Interviewer: A phenylalanine stands out at the end of one of the target's helices. The target is a DUF433 domain-containing protein from Nitrospira sp., possibly just one domain of it, and the binder is a nanobody.

The target sequence: MTTATSHPYIVSSDNILHGTPIVAGTRTPVRAIAELWKFGVAPEEILVRLPQLTLAQVFDALSYYQDQRSAIDEDIARQRVSADQIHPRLR

The starting nanobody: QVKLEESGGGSVQAGGSLRLSCAASGHIPEPIVMGWFRQVPGKEREGVARIGISESYIWYADSVRDRFTISQDNAKNTVYLQMNSLKLEDTAIYYCTLLYLVDDDLLIFEVVWGQGTQVTVSS

Backbone model:
Amino acid sequence: MTTATSHPYIVSSDNILHGTPIVAGTRTPVRAIAELWKFGVAPEEILVRLPQLTLAQVFDALSYYQDQRSAIDEDIARQRVSADQIHPRLR
Amino acid sequence: QVKLEESGGGSVQAGGSLRLSCAASGHIPEPIVMGWFRQVPGKEREGVARIGISESYIWYADSVRDRFTISQDNAKNTVYLQMNSLKLEDTAIYYCTLLYLVDDDLLIFEVVWGQGTQVTVSS
């Protein structure tokens, strides 16, 4: 089940990354775009690393992030802890 | 694990120059961006300059634009910050940073910080 958000390019899907907000038509979570941007990566440079996206999608994800900062920041923090705890063979 | 070592800090008179270096060591699976932050005691850390691994992306804070230059030596995993026309307000602890990709399928990143190097600008 794909659930729309107030942002035209951002959706949640039941079976993708536990329903975290993603760019529609991709598996790219908003948290990944937000994390790069918060570290100072320009939207155009984000496209170099994530070439499946358009600039409009990147800006919409960042707009979503500004509306949902606490939730996305918590997701970023959770993923870092989970990665540290994942068994090497399962990563 | 990944470690960052800064060098090149010190004291200089206003209008002078310093060059900071930051060497990354250890296993770095996929570096994304290296850069510099600075912190004046009692204030929040602020970004200074960043360089993407592709070198097509360079960013400077407005306060240092045209005075500071960031560059990279990929063969040594080293980033440099050339700081010219230094001002009193540039006095801070400068931290090197590295953002790298840990898990490509989940798009999980890791941030590493150096220990910091003091830059002091005097009149």

How do they meet?

Designer: All the structures and binding outcomes here come from computation, and none is measured. Numbering runs sequentially along each chain, without an antibody scheme. That phenylalanine, target Phe39, lies against the binder's Val33, Arg50, Thr97, Leu99 and Val111. The binder's Leu107 and Phe109 meet the same helix, and its Glu30 forms a salt bridge with target Arg49.

Interviewer: Taking that nanobody as the reference, what happens with Ser54→Asp and Tyr57→Phe in CDR2, plus Asp104→Glu and Ile108→Arg in CDR3?

Designer: Predicted binding is about unchanged, so the reference stays. The pose shifts, losing hydrogen bonds to target Glu45 and Gly40 and the salt bridge to target Arg49. Binder Arg108 gains a hydrogen bond to the backbone of target Gln79, which may compensate.

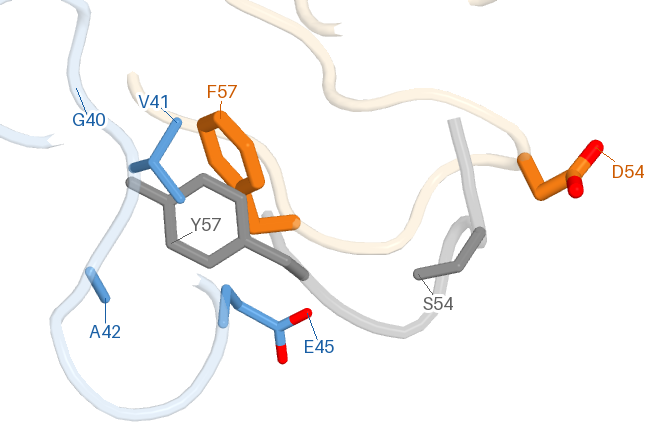
Tyr57→Phe and Ser54→Asp, with old side chains in gray, new ones in orange, and target Gly40, Val41, Ala42 and Glu45 in blue. The close-ups each come from a single predicted structure, whose polar contacts are dashed; a bond that most other predictions lack is treated as absent in the text.

Interviewer: What about Leu107→Ile and Ile108→Val in CDR3?

Designer: This mutant is predicted to weaken binding. Binder Ile107 keeps leucine's contacts and adds target Pro29, but the shorter Val108 only grazes target Gln79. Either that loss or the altered branching at 107 could be responsible.

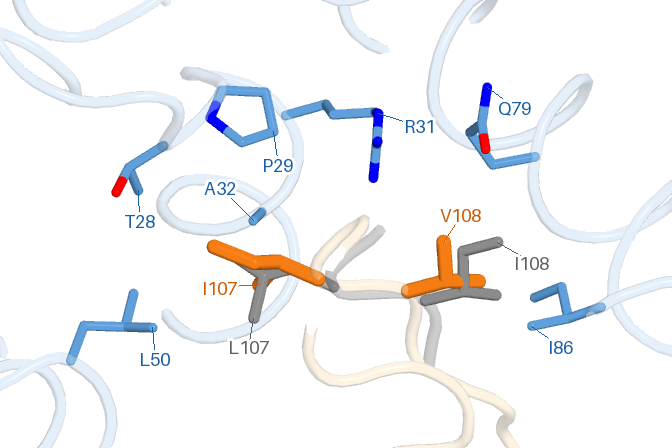
Leu107→Ile and Ile108→Val near target Thr28, Pro29, Ala32, Leu50 and Gln79.

Interviewer: And Tyr57→Trp with Leu99→Phe?

Designer: The pair is predicted to strengthen binding, and this mutant becomes the reference. In CDR3, leucine reached only target Phe39, whereas the new ring also covers target Glu35 and Leu36. Binder Trp57 rests on target Gly40 and Val41 without tyrosine's hydrogen bond. As the pose shifts, binder Ile32 reaches target Leu36 and binder Arg50 largely disengages. Fuller coverage of the helix plausibly helps, though neither replacement is isolated.

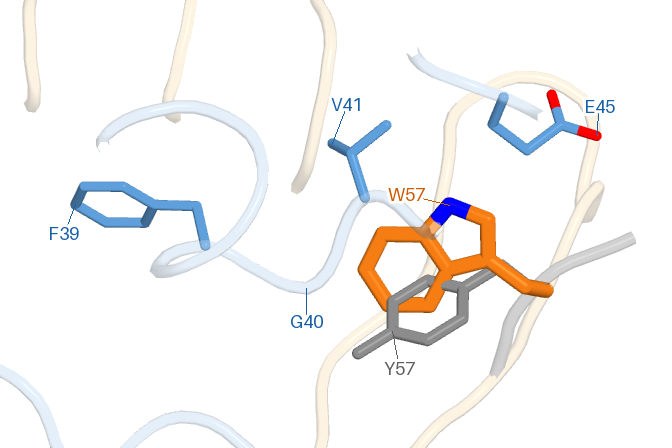
Tyr57→Trp beside target Phe39, Gly40, Val41 and Glu45, with the old binder laid onto the new pose.

Interviewer: How do Val33→Tyr in CDR1 and Phe109→Gly in CDR3 fare?

Designer: They are predicted to destabilize the complex greatly, and no reliable pose emerges. Binder Phe109 lay across target Ala32, Glu35 and Leu36, which glycine has no side chain to cover. Binder Val33 only brushed target Phe39 and Val41, but tyrosine's bulk may matter too.

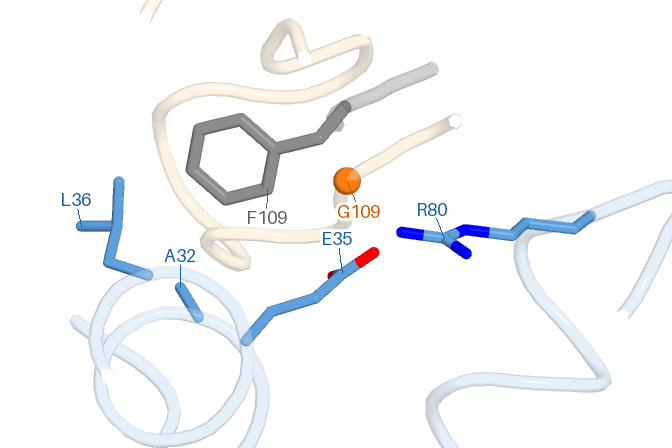
Phe109→Gly near target Ala32, Glu35 and Leu36, with the mutant laid onto the earlier pose.

Interviewer: What comes of Arg50→Lys, Leu106→Glu, Glu110→Ser and Val111→Thr?

Designer: Together they are predicted to boost binding, and all four enter the reference. In a shifted pose, binder Glu106 keeps the backbone hydrogen bond to target Arg31 and adds contact with target Leu17. Binder Thr111 meets target Phe39 as valine did, while position 50 stays marginal and 110 has no lasting contact. An acid may suit the arginine nearby, but the credit belongs to the group.

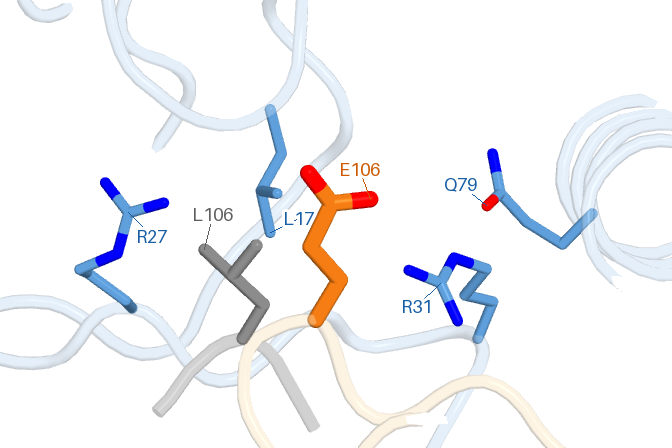
Leu106→Glu with target Leu17, Arg27, Arg31 and Gln79.

Interviewer: Suppose the mutant carries Trp57→Phe, Phe99→Leu, Glu106→Leu and Thr111→Val?

Designer: That is predicted to weaken binding sharply. Binder position 57 loses target Glu45, position 99 loses target Glu35 and Leu36, and position 106 loses target Leu17. Position 111 still meets target Phe39. Thinner packing in several places probably adds up.

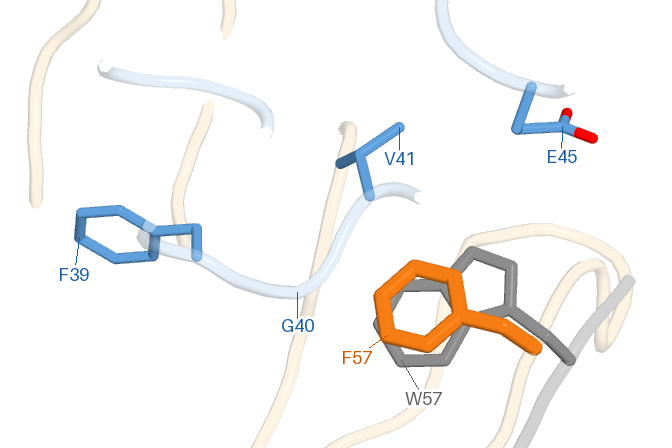
Trp57→Phe beside target Phe39, Gly40, Val41 and Glu45.

Interviewer: And His27→Gln with Phe99→Leu?

Designer: These replacements are predicted to diminish binding. Binder position 27 has no steady contact either way, while Leu99 again gives up target Glu35 and Leu36, so the missing ring is the likelier cause. New salt bridges to target Arg27 and Arg49 do not make up the difference.

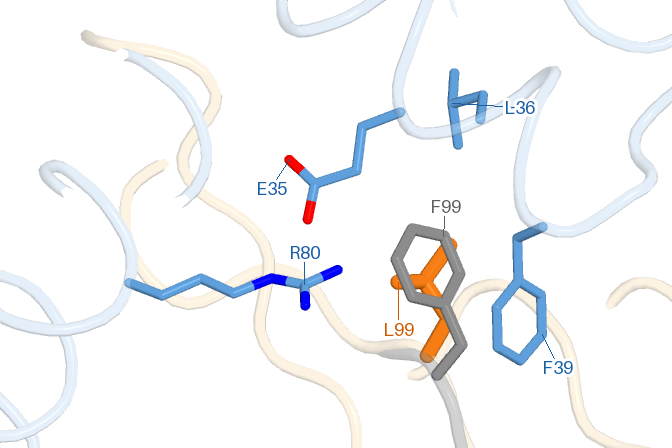
Phe99→Leu near target Glu35, Leu36 and Phe39.

Interviewer: What do Pro29→Leu in CDR1 and Glu55→Arg in CDR2 do?

Designer: They are predicted to stabilize the complex, and both join the reference. Binder Glu55 had no steady partner, but arginine lies against target Glu45 and Val48. A long, positive side chain plausibly suits that acidic and nonpolar patch. Elsewhere, target Arg49 gains a salt bridge from binder Asp104 and loses contact with binder Ile32. Position 29 stays off the interface, though removing proline could alter its loop.

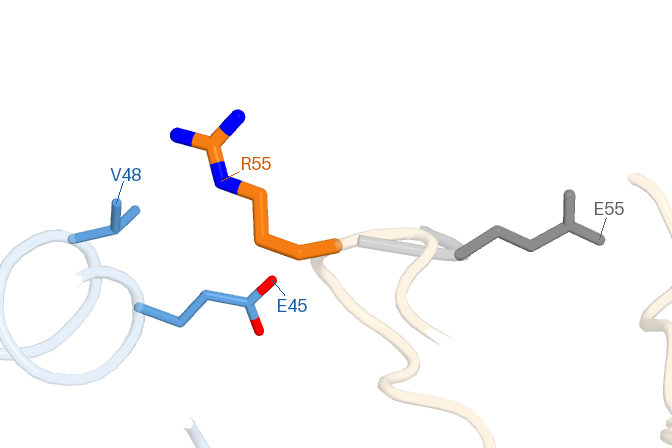
Glu55→Arg beside target Glu45 and Val48, with the old binder laid onto the new pose.

Interviewer: How about Leu101→Gln and Phe109→His?

Designer: The mutant is predicted to weaken binding greatly, and its placement is uncertain. Binder Leu101 only skimmed target Arg49, so suspicion falls more on histidine, a smaller, more polar ring for the patch around target Ala32 and Leu36.

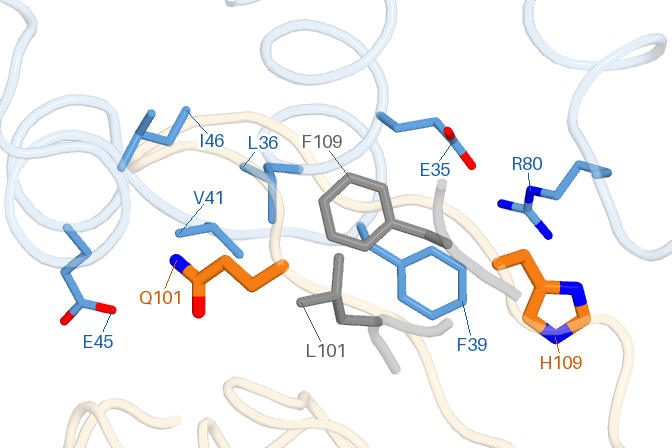
Phe109→His and Leu101→Gln near target Glu35, Leu36, Phe39 and Glu45, with the mutant laid onto the earlier pose.

Interviewer: And Phe109→Ala with Ser110→Thr?

Designer: This pair is predicted to destabilize the complex severely, leaving no dependable pose. Binder Ser110 hardly reached target Arg80. The likelier problem is that alanine's methyl group cannot replace a ring against the helix.

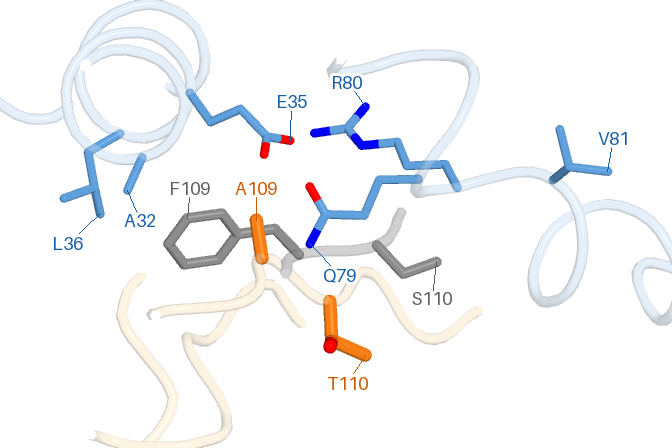
Phe109→Ala and Ser110→Thr with target Ala32, Glu35, Leu36 and Arg80.

Interviewer: What follows from Val33→Tyr and Lys50→Arg?

Designer: They are predicted to diminish binding. Binder Tyr33 still touches target Phe39, and the arginine hydrogen-bonds to that residue's backbone. But the pose moves, separating binder Trp57 from target Gly40 and breaking a hydrogen bond from binder Thr111 to target Arg80. The larger side chains may push the binder out of place.

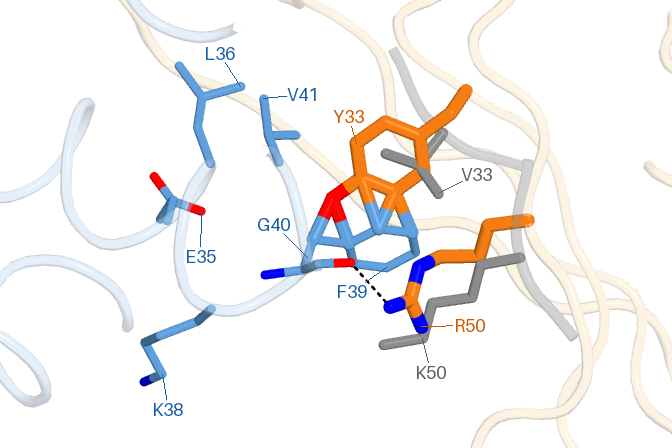
Val33→Tyr and Lys50→Arg around target Lys38, Phe39, Gly40 and Val41.

Interviewer: What about Val33→Ala and Ser110→Phe?

Designer: That combination is predicted to weaken binding substantially. Alanine still meets target Phe39, and the new ring reaches target Ala83 and Leu90. However, the binder shifts, its Glu30 leaving target Arg49 and its Arg55 leaving target Glu45. The added contacts seem to displace more useful ones.

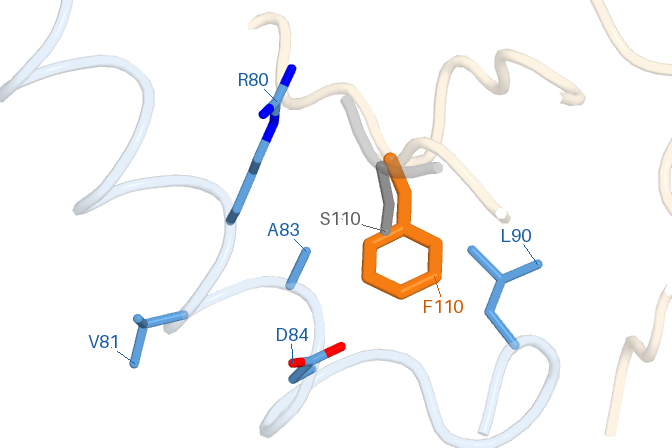
Ser110→Phe near target Arg80, Ala83, Asp84 and Leu90.

Interviewer: And Val33→Phe with Phe99→His?

Designer: Those are predicted to diminish binding steeply. Binder Phe33 keeps contact with target Phe39, but histidine misses target Leu36, and the shifted pose loses the binder's Arg55 contact with target Glu45 and its hydrogen bond to target Arg80. Polarity at 99, bulk at 33 or both could explain it.

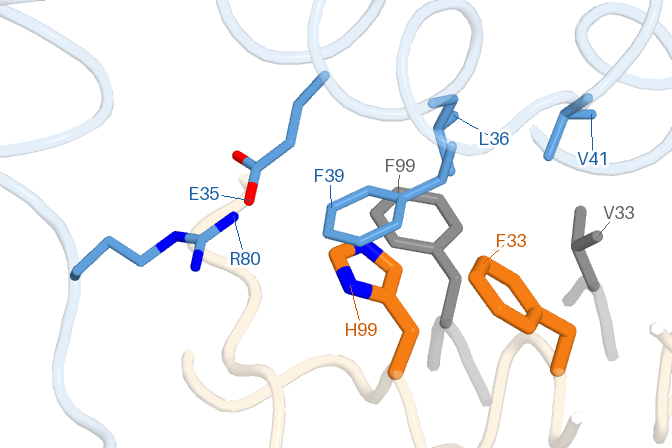
Phe99→His and Val33→Phe beside target Glu35, Leu36, Phe39 and Val41.

Interviewer: How do Phe99→Trp and Leu107→Ala fare?

Designer: They are predicted to destabilize the complex greatly, with no trustworthy pose to inspect. Alanine probably cannot fill leucine's place among target Thr28, Ala32 and Leu50, and tryptophan may be too large for the space at the helix.

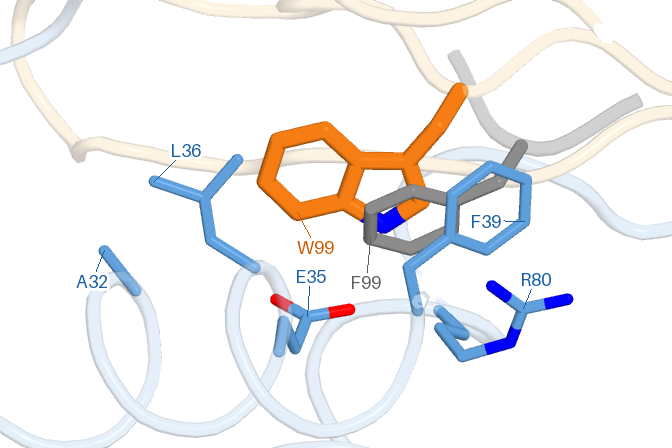
Phe99→Trp with target Ala32, Glu35, Leu36 and Phe39.

Interviewer: What happens with Val33→Phe, Arg55→Ile, Phe99→Tyr and Leu107→Pro?

Designer: This mutant is predicted to weaken binding severely and cannot be placed reliably. All four original residues touched the target, so blame is hard to assign. Proline lacks an amide hydrogen and constrains the loop, which might disrupt the backbone hydrogen bond to target Arg31.

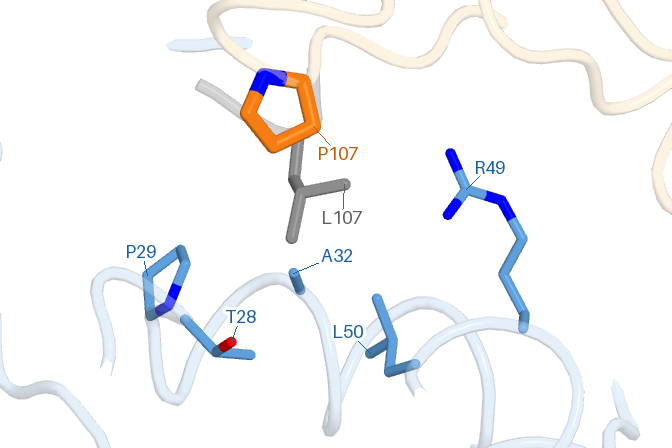
Leu107→Pro near target Thr28, Pro29, Ala32 and Leu50, with the mutant laid onto the earlier pose.

Interviewer: And Leu107→Ile with Phe109→His?

Designer: The two are predicted to diminish binding greatly, and the pose is again uncertain. Both original side chains met target Ala32, so changing the shape of one and the polarity of the other may spoil a shared nonpolar patch.

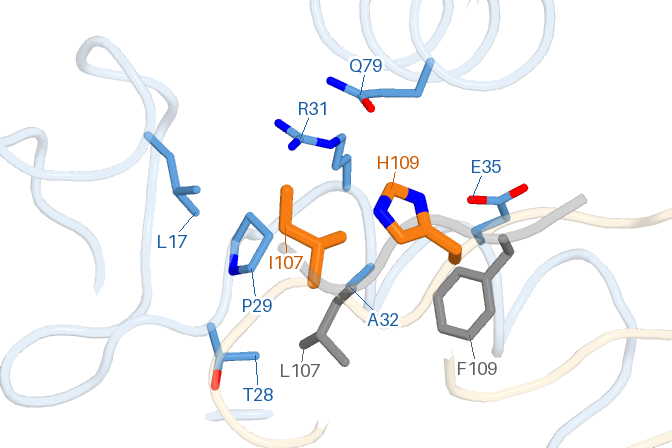
Leu107→Ile and Phe109→His beside target Thr28, Arg31, Ala32 and Glu35.

Interviewer: Which design comes out best overall?

Designer: The reference carrying Pro29→Leu, Arg50→Lys, Glu55→Arg, Tyr57→Trp, Leu99→Phe, Leu106→Glu, Glu110→Ser and Val111→Thr. It is predicted to bind far better than the starting nanobody, with a confidently modelled interface.

Its sequence: QVKLEESGGGSVQAGGSLRLSCAASGHILEPIVMGWFRQVPGKEREGVAKIGISRSWIWYADSVRDRFTISQDNAKNTVYLQMNSLKLEDTAIYYCTLFYLVDDDELIFSTVWGQGTQVTVSS

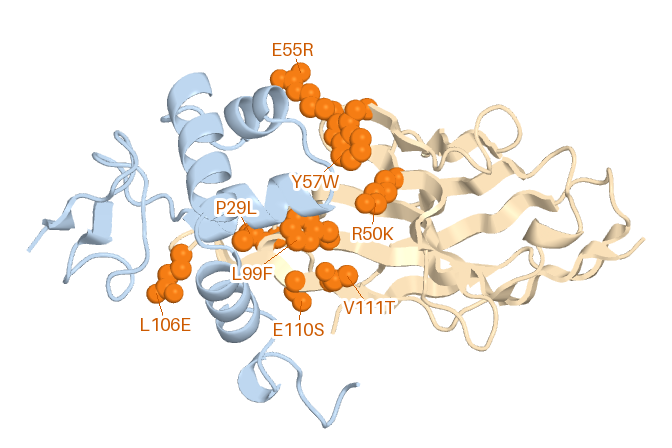
The whole final complex, with the target pale blue, the binder pale orange, and side chains that differ from the start as orange spheres.

Interviewer: So what does this target want from a binder?

Designer: The replacements all come in groups, so preferences at single positions are inferences. The predictions favor closely fitted nonpolar side chains along the helix bearing target Ala32, Leu36 and Phe39: phenylalanine at binder positions 99 and 109, leucine at 107 and a compact valine at 33.

Around that core, they favor binder Trp57 over target Gly40 and Val41, binder Arg55 beside target Glu45, and the binder's acidic Glu30 and Asp104 at target Arg49. Binder Glu106 and Leu107 hold target Arg31 through backbone hydrogen bonds, while binder Thr111 touches target Phe39 and hydrogen-bonds to target Arg80.

They disfavor smaller or more polar side chains at 99 and 109, reshaping 107, resizing 33, and gaining contacts at the edge at the cost of those with target Glu45 and Arg49.